The target is a MutT/nudix family protein from Caulobacter.

Target sequence: MTEEAQRPRVGCGAAILDAQGRLLLVKRVKAPEADHWGVPGGKLDWGEAARTCAEREIHEELGVRITAGRVLAVTDMVADDYHWVAITYAVESFEGEPLIQEAHALHEWGWFALDALPSPLTAATRDAVAALGAMLPLP

Starting nanobody, numbered sequentially rather than by an antibody scheme: QLQLVESGGGLVQAGGSMRLSCAASGTFSFFIMGWHRQAPGKQRELVAKIFSSLTDYDDSVKGRFTISRDNTKNTVYLQMNSLKVEDTAVYYCAAYSIARPDQEYWGQGTQVTVSS

The predicted pose of the binder on its target:
Amino acid sequence: MTEEAQRPRVGCGAAILDAQGRLLLVKRVKAPEADHWGVPGGKLDWGEAARTCAEREIHEELGVRITAGRVLAVTDMVADDYHWVAITYAVESFEGEPLIQEAHALHEWGWFALDALPSPLTAATRDAVAALGAMLPLP
Amino acid sequence: QLQLVESGGGLVQAGGSMRLSCAASGTFSFFIMGWHRQAPGKQRELVAKIFSSLTDYDDSVKGRFTISRDNTKNTVYLQMNSLKVEDTAVYYCAAYSIARPDQEYWGQGTQVTVSS
Repeated sequence: MTEEAQRPRVGCGAAILDAQGRLLLVKRVKAPEADHWGVPGGKLDWGEAARTCAEREIHEELGVRITAGRVLAVTDMVADDYHWVAITYAVESFEGEPLIQEAHALHEWGWFALDALPSPLTAATRDAVAALGAMLPLP
Repeated sequence: QLQLVESGGGLVQAGGSMRLSCAASGTFSFFIMGWHRQAPGKQRELVAKIFSSLTDYDDSVKGRFTISRDNTKNTVYLQMNSLKVEDTAVYYCAAYSIARPDQEYWGQGTQVTVSS
């Protein structure tokens, strides 16, 4: 690998909740973290804002249109053979019913209660769920 | 704009029970919903919070109060059991956006009076 080929990648995703407060998760096909359940999202393109990336990727993958809010978590995913930074947004609203539109990237999807999440989870999803839980402590 | 309206307050004997309701004008799935109270001459304090399936309580009410929600009615409840005179306060419903930290909404309050 040349030094240019070893550059961090940025992933952008969102924690989408339904009216019952269940989290939308997708089961991944591609590395890193194949066969893990994670928040939907994808790779940041050159010249693209991270918020726009999360909104675009989720629409492409599932046909869902979100309005992204604040950042919930920034997750470092570092190993010998990859380096990703994942940005996970909170969601103000969403429209549409999830339908897999990129079967080469996603095995399946589901709505999961925050106290009954599937396993294994992506690192970004563990951090996002921890951030949601941390919003509850009394001041 | 989310509007919150509390109801269910009133006079109750110590040891009794009461249920407060907070009706929201729309879906609150993206909000942390909370109950606060303010006793005469005291600062307003958070009593209970709910978000999704997650709840939290002030130590002074644990085991006696239960927060719950009905998403089909856009309503949050506070079930108050084993009431004490020190629970006497105006109780407020509040909503805090998880996505927009500058968005919080408050109800008008409902009076709870616990007599000995």

All structures and binding outcomes here are computed, not measured, and may be mistaken.

## Mutant 1

S52->D + D56->I ranks far lower than the starting design, which serves as the first reference. Binder S52, in CDR2, hydrogen-bonds to the backbone of target G21 and rests against G21 and L114, while binder D56 only grazes the target's C-terminal end. The mutant cannot be placed reliably on the target, and neither replacement can be blamed individually.

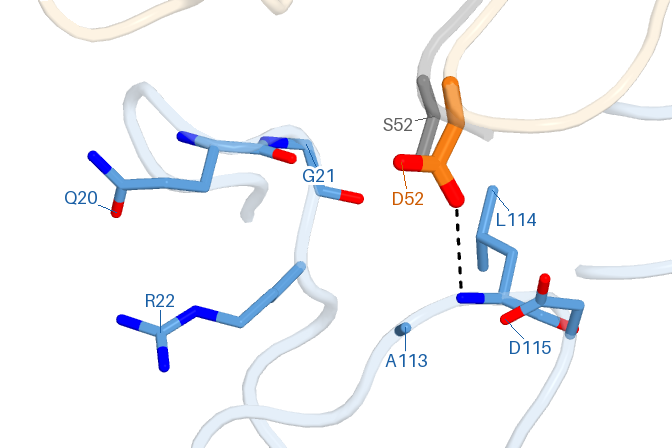
S52->D beside target G21 and L114, with the old side chain gray, the new one orange and target residues blue. Here and below, any dashes link polar atoms that lie close in one sampled model; the description keeps to bonds found in a majority of the models.

## Mutant 2

Predicted binding is greatly reduced by S29->N + A99->L. In the reference, S29 of CDR1 hydrogen-bonds to the backbone of target D18 and touches A19. A99 of CDR3 forms a backbone-to-backbone hydrogen bond with target R70 and lies against the strand residues A90, V91 and E92. Both side chains grow, so crowding is possible, but no dependable complex emerges to show it.

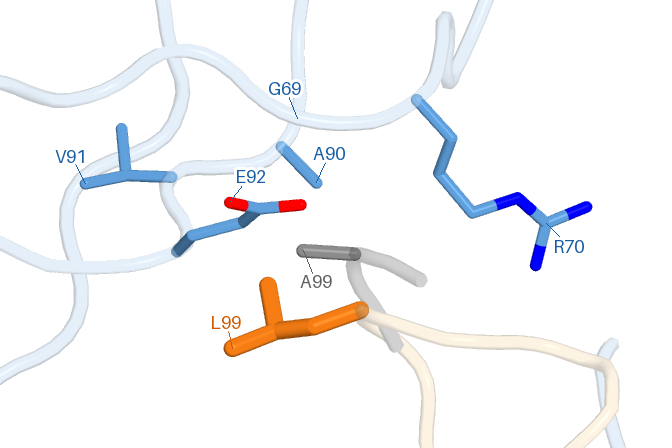
A99->L with target R70, A90, V91 and E92.

## Mutant 3

The I98->L mutant is predicted to bind much more weakly. I98, in CDR3, contacts target M135 and hydrogen-bonds through its backbone to R70, whereas leucine leaves the binding mode uncertain. Because the two side chains are equal in size and similarly hydrophobic, the position probably depends on shape, perhaps on isoleucine's branch next to the backbone.

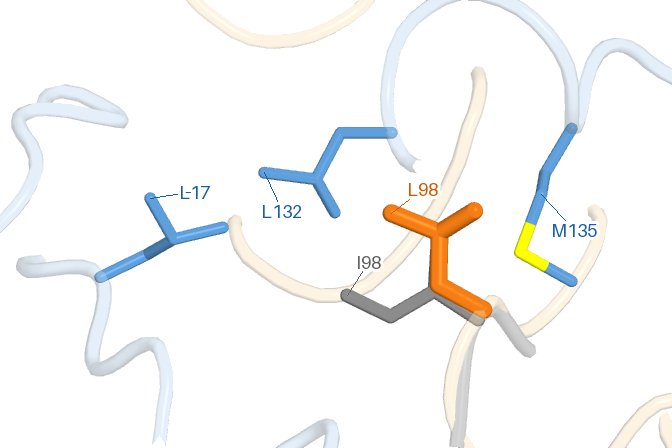
I98->L with target L17, L132 and M135.

## Mutant 4

F51->L ranks higher and becomes the reference. The CDR2 phenylalanine lies against target L17, L114 and L132; leucine keeps L132 and exchanges the other two for L136. A smaller, flexible aliphatic side chain may fit these two helical leucines better than a flat ring does.

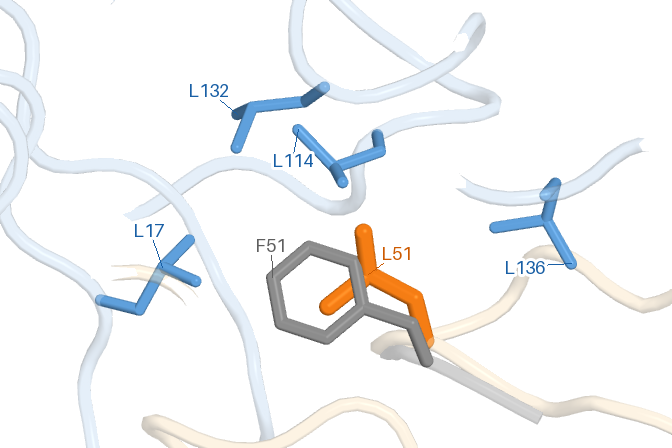
F51->L among target L17, L114, L132 and L136.

## Mutant 5

With K49->Y, predicted binding is reduced. In the current reference, K49 of CDR2 donates a hydrogen bond to the backbone of target M135 and runs alongside L136 and L138. Tyrosine retains only the L136 contact. Lysine plausibly suits the end of this helix because its amine can reach an exposed carbonyl while its hydrocarbon stem covers leucines.

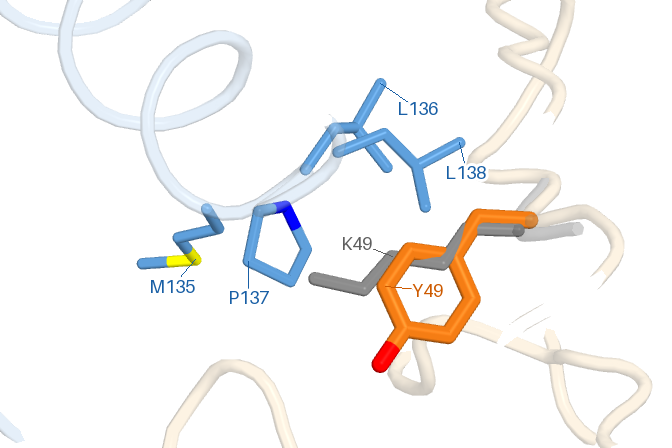
K49->Y with target M135 through L138.

## Mutant 6

A99->N ranks far below the reference. Asparagine still hydrogen-bonds to the backbone of target R70 and touches E92, but gives up alanine's contacts with A90 and V91. Binder F30 also parts from target F94, and binder R100 stops packing against target E92. These wider losses suggest that a larger side chain prevents close seating on the strand.

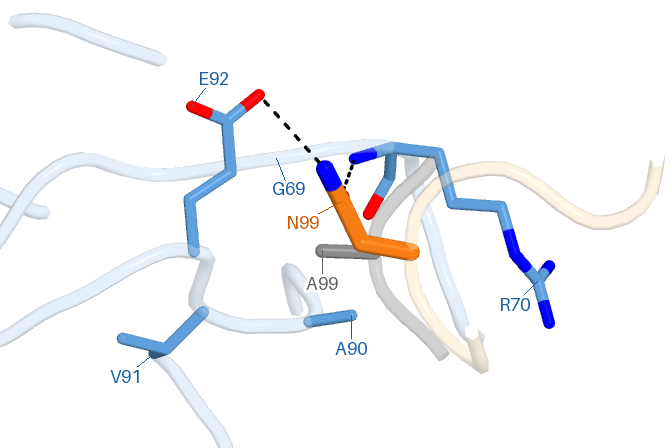
A99->N beside target R70 and A90 through E92.

## Mutant 7

The double replacement L51->K + L54->F is predicted to bind far more weakly. Binder L51 contacts target L132 and L136, and its CDR2 neighbour L54 contacts target L114, D115 and L136. No trustworthy arrangement is found for the mutant. A charge among leucines could be costly, as could a bulkier ring, but the two effects are not separated.

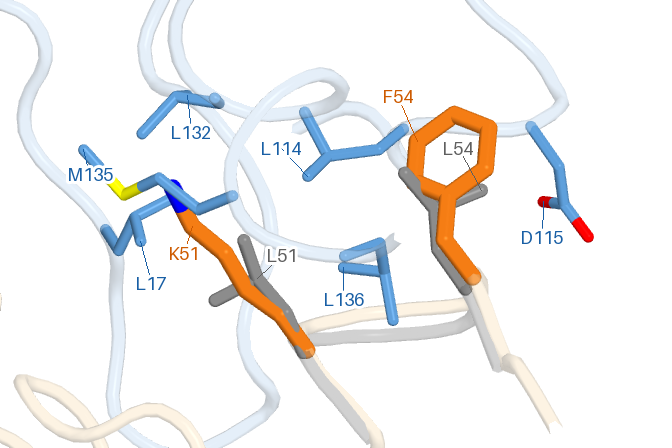
L51->K + L54->F laid onto the reference's pose, near target L114, D115, L132 and L136.

## Mutant 8

S29->D ranks lower. Aspartate stays against target A19 but lacks serine's hydrogen bond to the D18 backbone, and the adjacent binder F30 loses contact with target E92 and S93. The lost bond makes chemical sense, since a carboxylate, unlike a hydroxyl, cannot donate to a carbonyl. The penalty may also come from the added bulk or charge shifting CDR1.

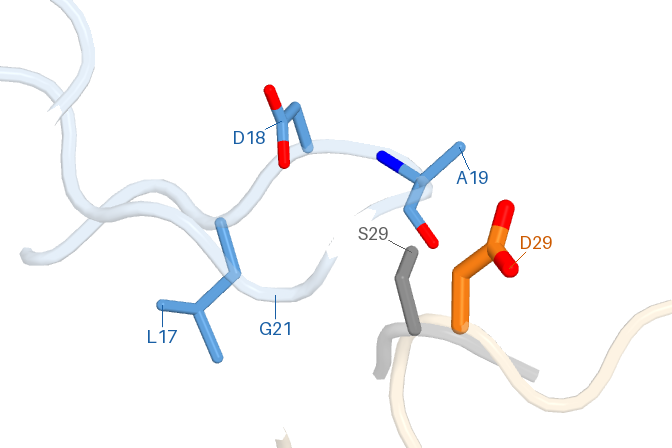
S29->D with target D18 and A19.

## Mutant 9

On its own, A99->L sharply reduces predicted binding. Alanine's close fit against target R70, A90, V91 and E92 gives way to an unresolved binding mode, so this replacement could account for the result of mutant 2. Polar asparagine and nonpolar leucine both fare badly, pointing to size as the constraint.

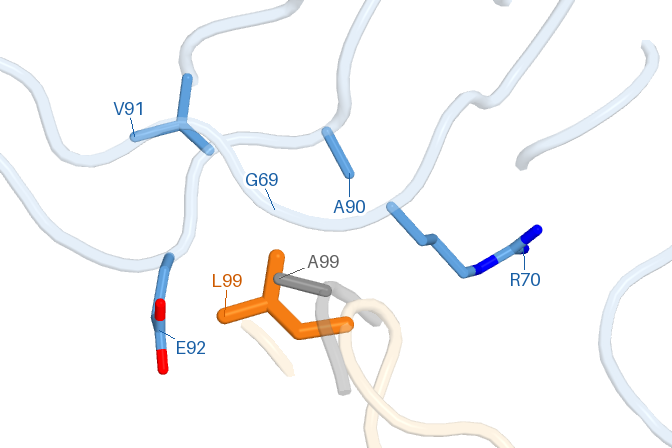
A99->L near target G69, R70 and A90 through E92.

## Mutant 10

L51->F + D56->N ranks much lower. Phenylalanine returns to target L17, L114 and L132, leaving L136. Binder D56, in CDR2, contacts target L136 and P137 and hydrogen-bonds to the L138 backbone, whereas asparagine merely brushes L136. Binder A99 also loses target V91. Undoing mutant 4 probably explains part of the drop, and the looser hold on the target's tail may add to it.

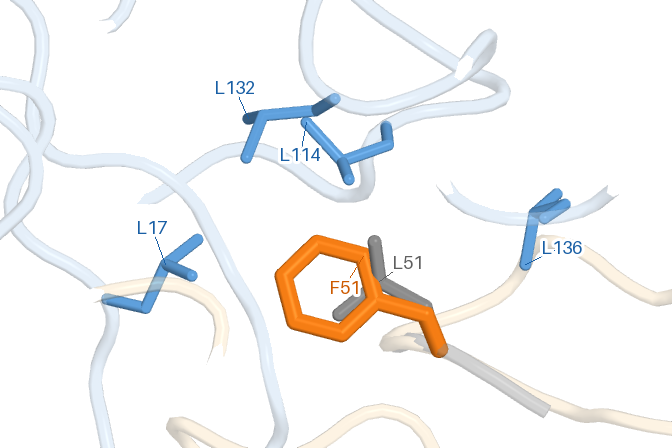
L51->F among target L17, L114, L132 and L136.

## Mutant 11

Predicted binding is improved by F30->N + I32->V, and both CDR1 replacements enter the reference. F30 lies across target E92, S93 and F94; asparagine instead hydrogen-bonds to the E92 backbone. Valine preserves isoleucine's contact with target M135, and binder D56 gains packing against target L138. A small amide may suit the strand's available backbone groups, although neither replacement is tested alone.

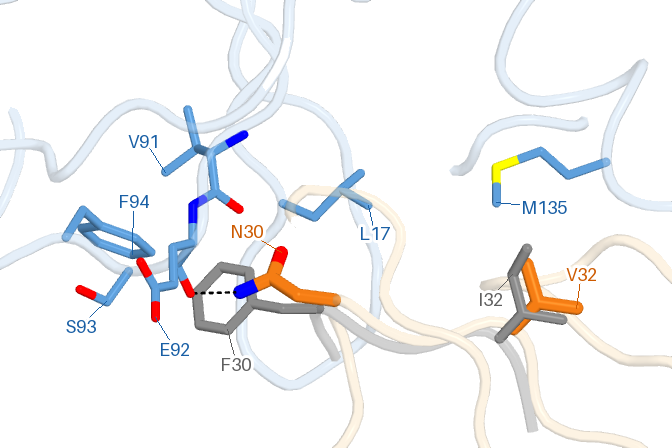
F30->N + I32->V with target E92, S93, F94 and M135.

## Mutant 12

K49->W + I98->M is predicted to bind far more weakly than the new reference. Tryptophan touches target L136 but loses lysine's M135 hydrogen bond and L138 contact. Methionine keeps isoleucine's partners, target R70, L132 and M135, and adds L17. Binder L46 and Y96 reach target P137, but binder L54 and D56 leave L136, and D56 loses its bond to L138. The new contacts apparently cannot offset the disruption of CDR2.

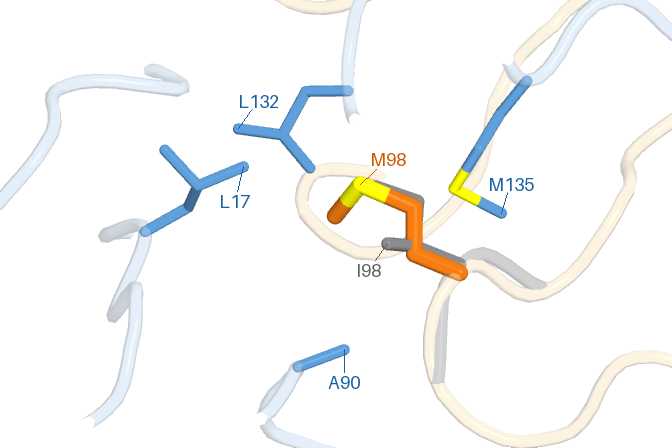
I98->M with target L17, L132 and M135.

## Mutant 13

K49->V + I98->Q ranks far lower. Valine, short and without a side-chain donor, keeps only target L136, while binder D56 loses its hold on target L136 and L138. Glutamine retains the contacts of I98 but brings a polar amide against target L132 and M135. Either replacement could be responsible.

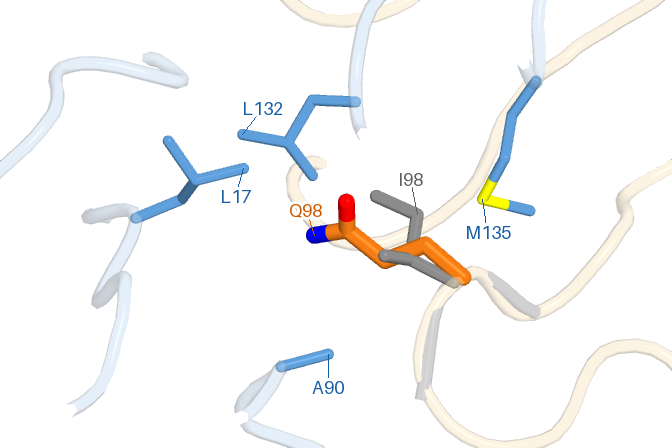
I98->Q with target L17, A90, L132 and M135.

## Mutant 14

For L54->R + I98->Q, predicted binding is strongly reduced. Arginine keeps target L114 but trades L136 for a hydrogen bond to the V129 backbone. Glutamine keeps the bond to target R70 but trades L132 and M135 for one to the G133 backbone. Binder K49 gains hydrogen bonds and V32 reaches target L136, yet binder L51 and D56 leave L136, and the bond from D56 to target L138 breaks. Added polar contacts seem a poor substitute for hydrophobic packing on this helix.

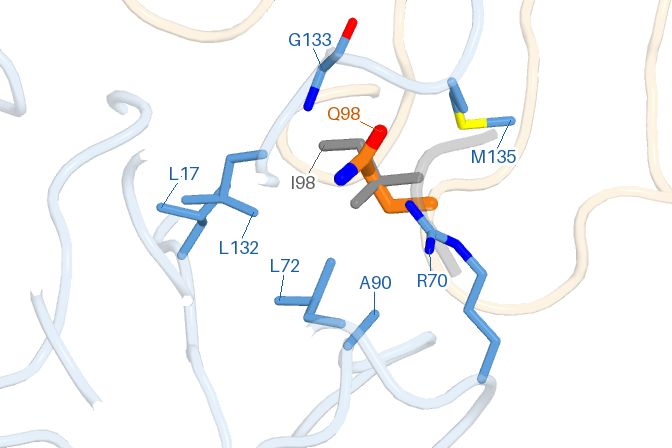
I98->Q near target R70, L132, G133 and M135.

## Mutant 15

S29->G + S52->G is predicted to bind more tightly and is carried forward. The serines' hydrogen bonds to the backbones of target D18 and G21 disappear, and the glycines only skim that region. Elsewhere, binder T27 meets target A19, binder L51 reaches target L114, and binder S53 hydrogen-bonds to the L114 backbone. Glycine's small size and flexibility may let these neighbours settle closer, though each replacement's share is unknown.

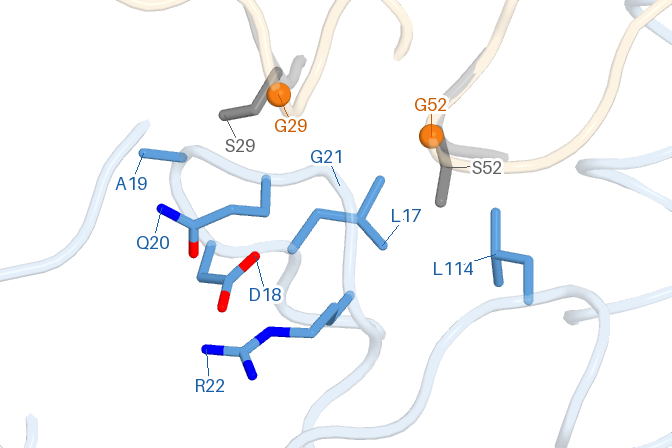
S29->G + S52->G with target D18, A19, G21 and L114.

## The final design and the target's preferences

Mutant 15 is the best design overall. It combines S29->G + F30->N + I32->V + F51->L + S52->G, ranks far higher than the start and has a confidently modelled interface.

Final sequence: QLQLVESGGGLVQAGGSMRLSCAASGTFGNFVMGWHRQAPGKQRELVAKILGSLTDYDDSVKGRFTISRDNTKNTVYLQMNSLKVEDTAVYYCAAYSIARPDQEYWGQGTQVTVSS

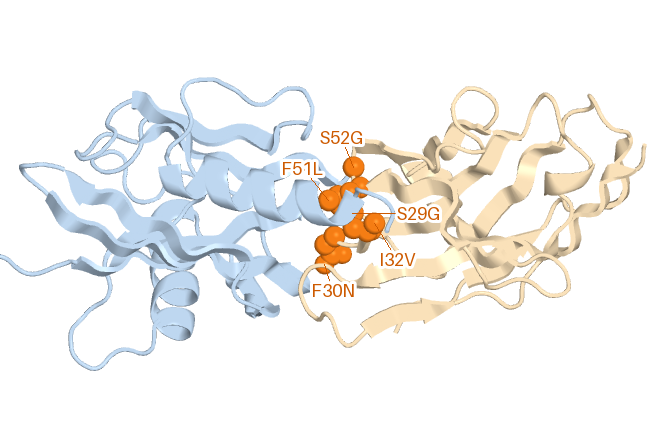
The final complex, with the target pale blue, the binder pale orange and side chains that differ from the start as orange spheres.

The predictions favor aliphatic side chains at binder V32, L51, L54 and I98, covering the hydrophobic surface formed by target L17, L114, L132, M135 and L136. Leucine is preferred to phenylalanine at 51, and isoleucine to leucine at 98. At the edge of this patch, binder K49 and D56 supply hydrogen bonds to the target's C-terminal backbone. In CDR3, a small A99 sits against the target strands, with binder P101 on target R70 and binder R100 forming a salt bridge with target E92. N30 with V32, and G29 with G52, are supported only as pairs.

The predictions disfavor larger residues at binder position 99, aspartate at 29 and tyrosine at 49. Less certainly, because the evidence comes from double mutants, they argue against other replacements of K49, against replacing D56, and against charged or polar side chains at 51, 54 and 98, even where these add hydrogen bonds.